# Shaping a minibinder for a putative pre-16S rRNA nuclease

The target is a putative pre-16S rRNA nuclease from Verrucomicrobiota, and the sequence here may be a single domain of it.

Target sequence: MNAHPPKEEGSGRLLGVDLGSARIGLALSDELGWMAHPLQTLKRSPESAQEIALIASEKKVTTIIVGLPRNMNGTYGPAAEHCQSFAKELRQLTQATVILWDERLTTAAAARRLHETGLNSKQQRSIIDQVAAQQILQDWMDAQSKIEDGR

The starting minibinder, 93 residues long: MKRKKLRKIDRKRKKEIRKLLRKARKNGFKDGEEFAKFAEKVKKILKDIDEEVLKEILRKGAKASLPTMLLLPKKEREKLLREFEEEIEKVVQ

Computed backbone of the complex, before any changes:
Amino acid sequence: MNAHPPKEEGSGRLLGVDLGSARIGLALSDELGWMAHPLQTLKRSPESAQEIALIASEKKVTTIIVGLPRNMNGTYGPAAEHCQSFAKELRQLTQATVILWDERLTTAAAARRLHETGLNSKQQRSIIDQVAAQQILQDWMDAQSKIEDGR
Amino acid sequence: MKRKKLRKIDRKRKKEIRKLLRKARKNGFKDGEEFAKFAEKVKKILKDIDEEVLKEILRKGAKASLPTMLLLPKKEREKLLREFEEEIEKVVQ
Repeated sequence: MNAHPPKEEGSGRLLGVDLGSARIGLALSDELGWMAHPLQTLKRSPESAQEIALIASEKKVTTIIVGLPRNMNGTYGPAAEHCQSFAKELRQLTQATVILWDERLTTAAAARRLHETGLNSKQQRSIIDQVAAQQILQDWMDAQSKIEDGR
Repeated sequence: MKRKKLRKIDRKRKKEIRKLLRKARKNGFKDGEEFAKFAEKVKKILKDIDEEVLKEILRKGAKASLPTMLLLPKKEREKLLREFEEEIEKVVQ
């Protein structure tokens, strides 16, 4: 038990979330926030926000990045509203900072690559979600590094 | 920007990094945490290399290799790992 925690240097890990209708893809960063890697896929349920909060606690996550989907015309639709509601629920269950991050069309690109591999559909779906979450998280991390460099 | 002088990595650490890369080629990564542990070992071995250079190399590995290593046939995984190894060799030479 840490009796006197010093100032958190390097902060905790980051968790990326691709919130789908049936499944949720997760990705995790290293401790320095340099790179994202796939973590796992969850079945979507009423307990999903609680489940993610527990995973965040276990992995010592301090920031959760939830992808905020956009329509092709640049507007937000029902999927974005569901992500906003999910983020609100998640904020009540974790001390980690929850950020909504505007994503590009990551899931379709991953699906196209997976179609070419010959993996079965269950394996493909699980991996697609995790890769999408990884892309969301990595894009956010790269954007923060660019801002810090003044570029 | 100030020119940064790269430190020459010694022969012992070159050997360690190559052993680590060979193990990764043989076994792959079962999940993202295995890749994270691999990357942490690389960071420790190459701690004297310019941090921004090392950061960029590891980011390329994460973007180019990790998600696709879970998906790719053996031949494609070997190609991506060779490319990653080449980036590391540029740094350690």

The site on the target includes a hydrophobic loop bearing Leu32, Trp34 and Met35, followed by a strand with His37, Pro38 and Leu39. Helices contribute Lys59 and a stretch from Gln123 to Asp142.

All structures and binding effects here are computed, and none has been tested experimentally. Each design mutates the best one so far, called the reference, and is compared with it. Mutations always refer to the binder.

## The target's loop and the binder's third and fourth helices

The starting binder has no reliable placement on the target, so its Lys43, in helix 3, has no contacts to assign. Is K43R better, worse or a tie? The prediction is better, and this design becomes the reference. Arg43 rests against the target's Leu32 and Trp34, where its broad, flat guanidinium group probably offers more packing surface than lysine does.

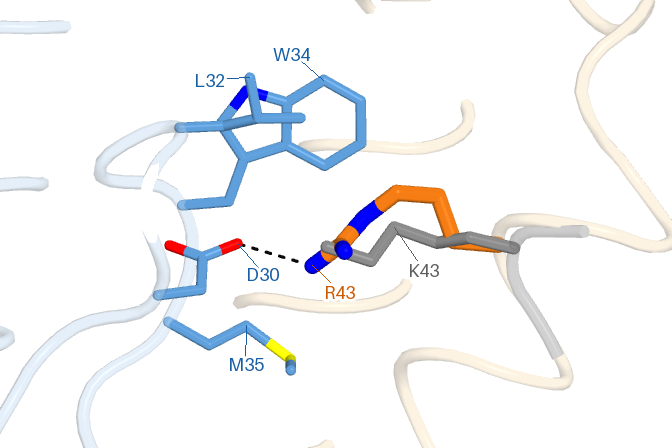
K43R is shown with the old side chain in gray, the new one in orange, and target residues Asp30, Leu32, Trp34 and Met35 in blue. Each close-up shows one of several predicted models, with close polar atoms joined by dashes; only those that persist from model to model count as bonds in the text.

The binder's Glu56, in helix 4, makes no lasting contact with the target. Does E56I strengthen or weaken binding? It is predicted to weaken it, and the binder's placement becomes uncertain. No lost contact explains this, though an exposed position may simply prefer a charged residue.

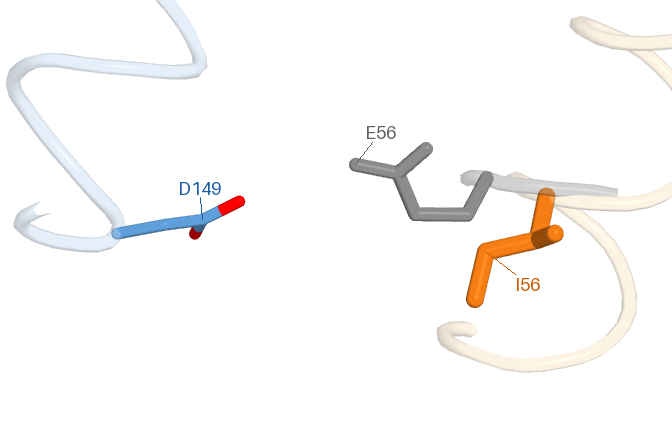
E56I is shown with the target's Asp149.

The binder's Leu54 lies against target Trp34, its Ala62 touches target Met35 and makes a backbone hydrogen bond to Gln134, and its Leu70 has no regular partner. Do L54F, A62L and L70N together improve binding, or are they a liability? They are a large predicted liability, leaving no dependable complex. Bulkier side chains at 54 and 62 may crowd the loop, but the three effects cannot be separated.

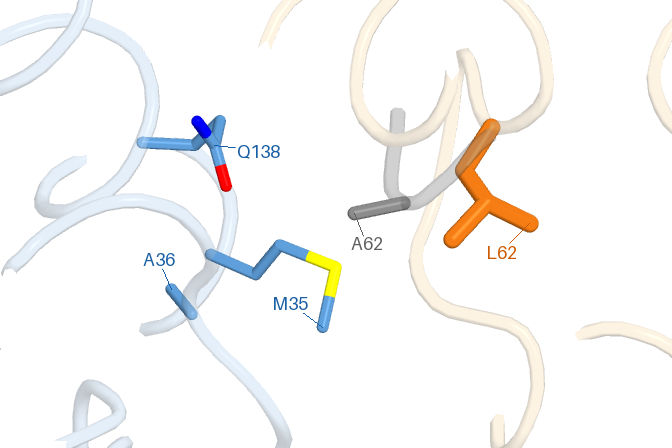
A62L is overlaid on the earlier design's pose, with target Met35, Ala36 and Gln138.

The binder's Gly32 grazes target His37 and Pro38, while its Glu51 and Lys55 lean on target Trp34. Would G32I, E51M and K55I hurt the binder's grip? Yes, the modeled grip weakens, and no clear docking position remains. Adding hydrophobic side chains around an aromatic ring evidently does not guarantee a fit.

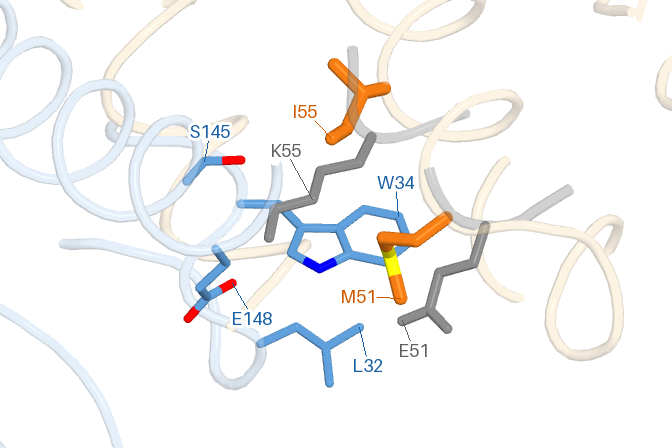
K55I and E51M are overlaid on the earlier design's pose, with target Leu32, Trp34, Ser145 and Glu148.

Is binding diminished by K55I alone, which replaces that same lysine against target Trp34? Yes, predicted binding is greatly diminished, and the binder has no settled position. Lysine's flexible carbon chain can lie along a ring in a way that the shorter, beta-branched isoleucine may be unable to copy.

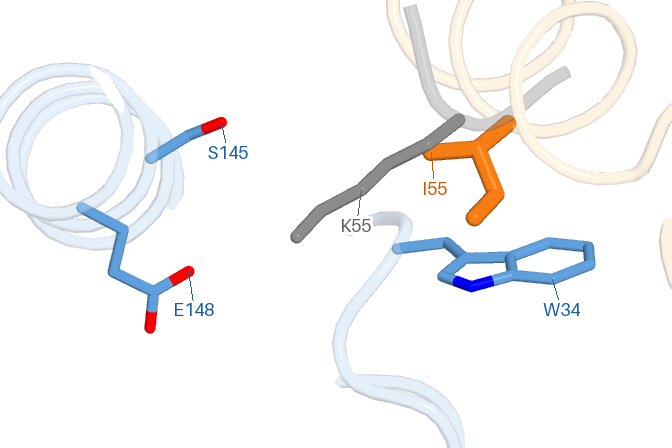
K55I is shown with target Trp34, Ser145 and Glu148.

The binder's Ala39 touches target Met35, its Leu58 touches target Trp34, and its Leu70 is still unengaged. How does a design with A39Y, L58R and L70K rate: better, worse or tied? It is predicted to be worse, with no reliable binding mode. A large ring at 39 or a charge at 58 could disturb packing around the loop.

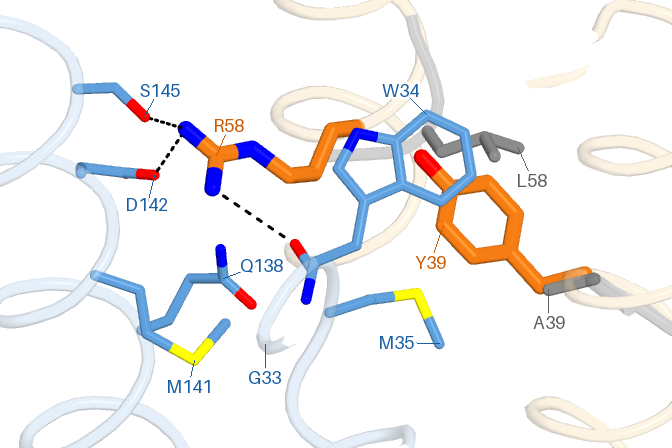
L58R and A39Y are shown with target residues including Trp34, Met35, Gln138 and Asp142.

## Where the loop meets the strand

The binder's Ala36 sits against target His37, whereas its Lys14 and Ile57 have no consistent target contact. Is the combination of K14G, A36L and I57K expected to strengthen or weaken binding? It is expected to weaken it, and the complex becomes ill defined. Leucine may be too large at 36, although a helical glycine or the loss of an isoleucine could also unsettle the binder's own fold.

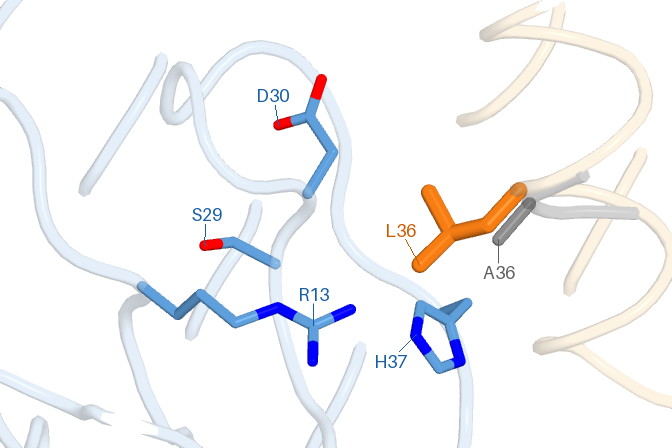
A36L is shown with target Arg13, Ser29, Asp30 and His37.

The binder's Leu66, in helix 4, does not reliably reach the target. Is L66I an improvement or a liability? It improves predicted binding and joins K43R in the reference. Ile66 now meets target Pro38. Since leucine and isoleucine are isomers, the gain likely comes from shape.

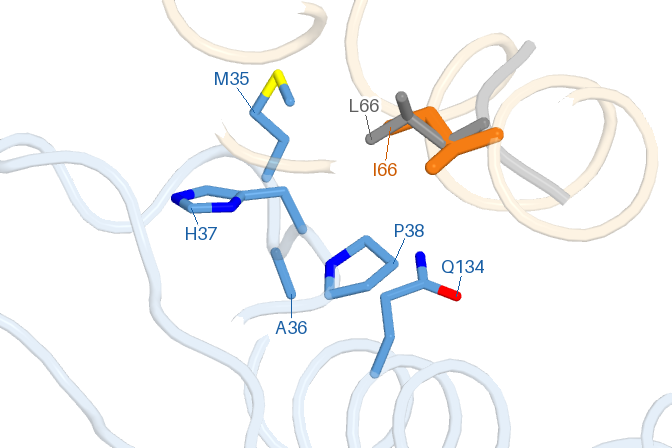
L66I is shown with target Met35, Ala36, His37, Pro38 and Gln134.

Would L58F, which enlarges the leucine resting on target Trp34, loosen the binder's hold? No, modeled binding holds about steady, and the reference keeps leucine. Phe58 reaches both Trp34 and Met35 of the target, and the binder shifts. Its Ala62 and Ser65 gain hydrogen bonds to target Gln135, and Ala62 also meets target Gln138. Meanwhile, its Ala39 leaves target Met35 and its Leu70 leaves target Ile127, so gains and losses appear to cancel.

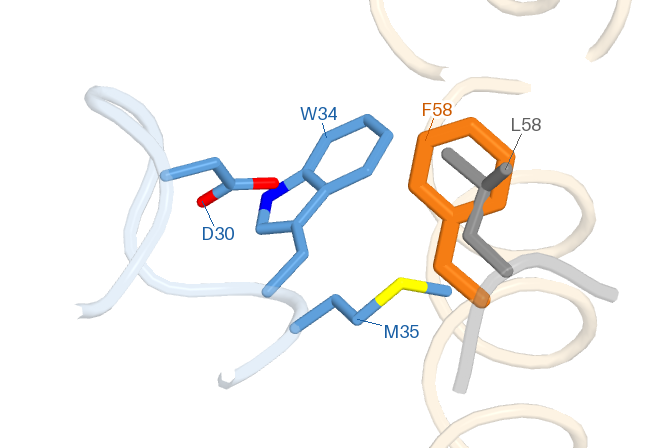
L58F is shown with target Asp30, Trp34 and Met35.

The binder's Arg43 covers target Leu32 and Trp34, its Arg59 forms a salt bridge with target Asp142, and its Ala62 contacts target Met35 and Gln134. Do R43Q, R59W and A62L diminish binding? Yes, the prediction falls sharply, and no convincing arrangement remains. Losing both arginines is a plausible cause, though A62L may contribute.

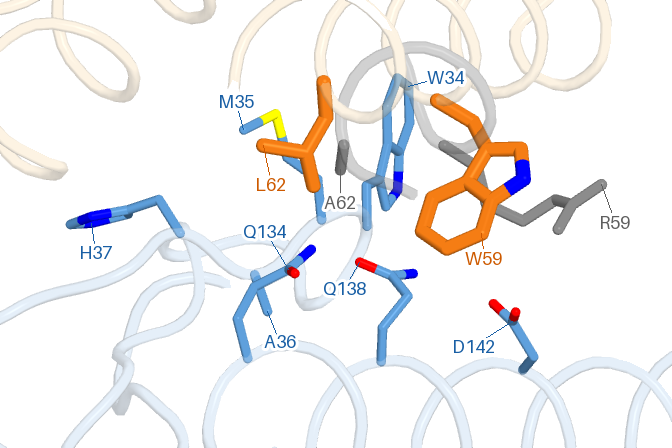
R59W and A62L are overlaid on the earlier design's pose, with target residues including Trp34, Met35, Gln134 and Asp142.

## Charged edges and the length of helix 4

The binder's Glu52 lies near another negative charge, target Asp149. Does E52R come out better, worse or tied? It is a predicted tie and is not carried forward. Arg52 removes the like-charge pairing but finds no stable partner, suggesting that the repulsion costs little.

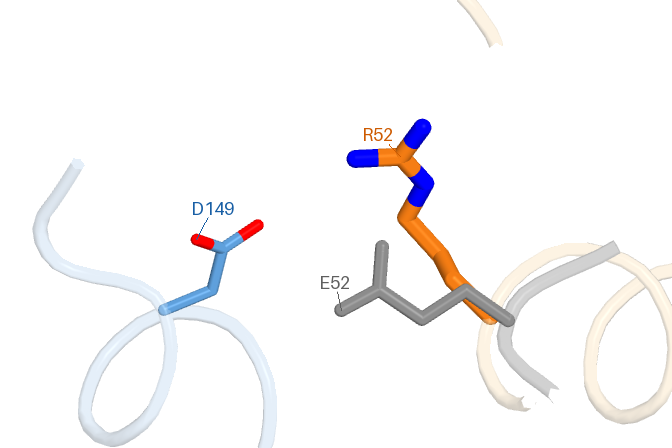
E52R is shown with the target's Asp149.

The binder's Glu33 touches target Leu39 and forms a salt bridge with target Lys59. Its Glu51 lies on target Trp34, and its Pro67 on target Val131. Do E33M, E51L and P67L make binding stronger or weaker? They are predicted to make it much weaker, with no trustworthy placement. The salt bridge is gone, and replacing proline may reshape the backbone, but this design isolates no cause.

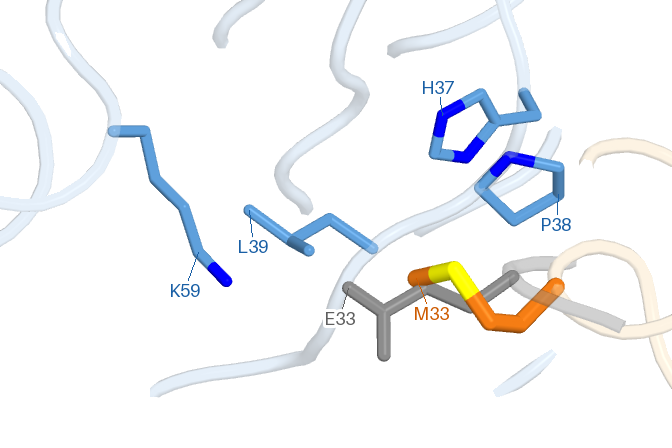
E33M is shown with target His37, Pro38, Leu39 and Lys59.

The binder's Glu51 contacts target Trp34, its Ala62 contacts target Met35 and Gln134, and its Leu71, in a loop, lies against target Leu114 and Ile127. Do E51P, A62M and L71K help, or are they a liability? They greatly improve predicted binding, and all three enter the reference.

Pro51 keeps the contact with target Trp34, Met62 spans target Met35, His37 and Pro38, and Lys71 only brushes target Gln123. The binder's Glu33 also gains a hydrogen bond to target His37, and its Leu70 settles against target Gln124. Flexible, unbranched methionine may fit where leucine, present in two much weaker designs, does not. Still, the credit belongs to the three mutations together.

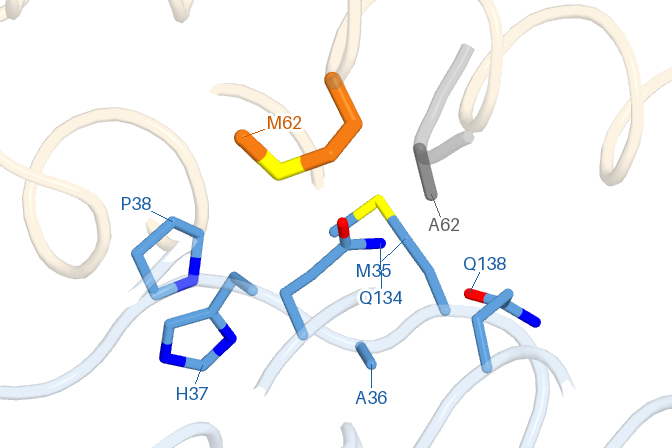
A62M is shown with target Met35, Ala36, His37, Pro38, Gln134 and Gln138.

## Helix 3 and the far end of helix 4

The binder's Phe35 lies on target Met35, and its Arg43 on target Leu32 and Trp34. Its Leu70 touches target Gln124 and Ile127, with a backbone hydrogen bond to the former. Would F35H, R43A and L70F hurt the grip? Yes, the computed grip is far weaker, and the binder loses its defined position. Reduced packing against the loop probably plays a part, and phenylalanine may also fit poorly at 70.

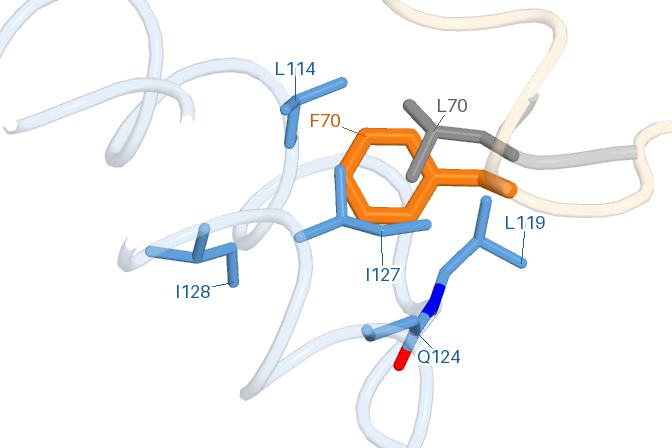
L70F is shown with target Leu114, Leu119, Gln124, Ile127 and Ile128.

The binder's Glu33 lies along target His37 and Leu39, hydrogen bonding to the histidine and pairing with target Lys59. Is binding diminished by E33M on its own? No, predicted binding is essentially undiminished, though the reference keeps glutamate. Met33 gives up the polar bonds but retains the packing, which seems to be enough in this background.

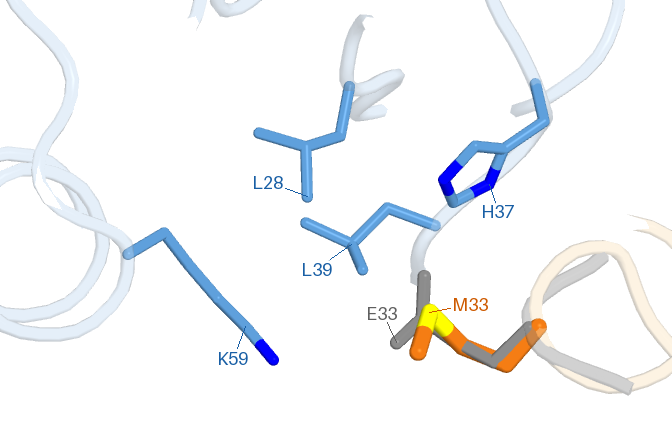
E33M is shown with target Leu28, His37, Leu39 and Lys59.

L70P replaces the leucine that engages target Gln124 and Ile127. Is it better, worse or a tie? The prediction is worse. Pro70 touches target Leu119, Gln123 and Ile127, but the backbone hydrogen bond to Gln124 disappears. The binder's Ile66 picks up target Pro38 and its Pro67 picks up target Thr117 and Leu119, while its Met69 loses target Ile127. Proline's rigid backbone, which lacks an amide hydrogen, may cost more than the new contacts return.

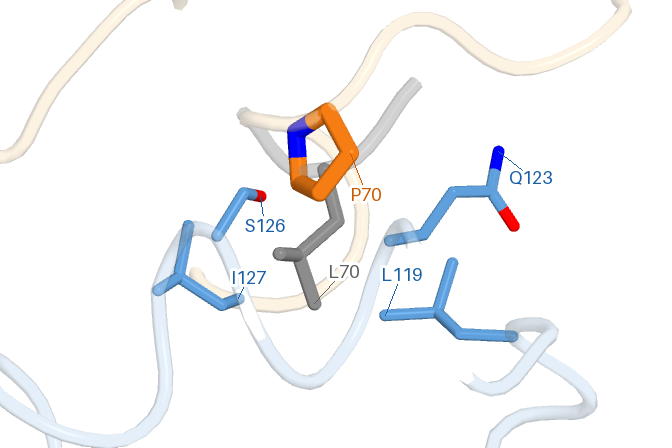
L70P is shown with the old binder overlaid on the new pose, beside target Leu119, Gln123, Ser126 and Ile127.

Does F35L, which removes the ring resting on target Met35, strengthen or weaken binding? It is predicted to weaken it. Leu35 only skims target Pro38. The binder's Leu58 and Arg59 now reach target Met35, and its Met69 replaces its Met62 against target Pro38. This rearrangement apparently fails to make up for the favorable pairing of an aromatic ring with methionine.

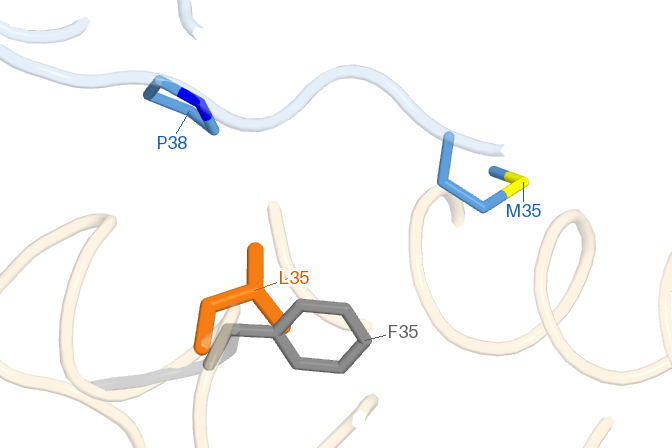
F35L is shown with target Met35 and Pro38.

## The whole interface

The best design overall carries K43R, E51P, A62M, L66I and L71K. It is predicted to bind far better than the start, with a confidently modeled interface.

Its sequence: MKRKKLRKIDRKRKKEIRKLLRKARKNGFKDGEEFAKFAEKVRKILKDIDPEVLKEILRKGMKASIPTMLKLPKKEREKLLREFEEEIEKVVQ

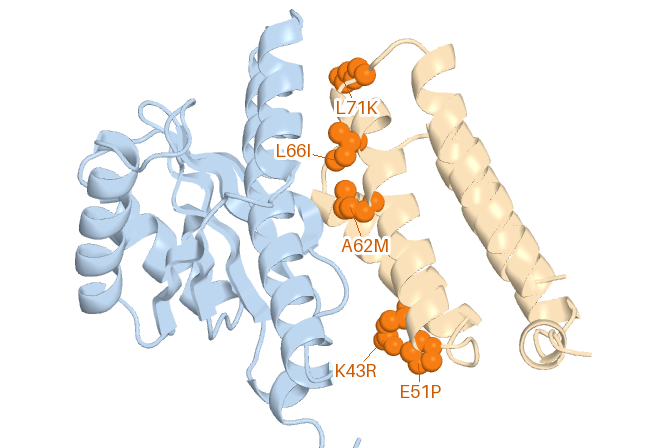
The final complex is shown with the target in pale blue, the binder in pale orange, and side chains that differ from the start as orange spheres.

The predictions favor a binder that surrounds the target's Trp34 and Met35. The binder's Arg43, Pro51, Leu54, Lys55 and Leu58 gather around the tryptophan, with arginine preferred to lysine at 43, lysine strongly preferred to isoleucine at 55, and either leucine or phenylalanine accepted at 58. The methionine is met by an aromatic ring at binder position 35, a small alanine at 39 and a flexible methionine at 62.

Farther out, the binder's Ala36 touches target His37, and its Arg59 pairs with target Asp142. Its Ile66, favored over leucine, ends up on target Val131, while its Met69 and Leu70 cover target Ile127. Charge appears to matter little at binder positions 33 and 52.

The predictions argue against isoleucine at 55 or 56, leucine at 35 and proline at 70. More tentatively, since the evidence comes from combined mutations, they also discourage bulky residues at 36 and 39, leucine at 62, and giving up the arginines at 43 and 59.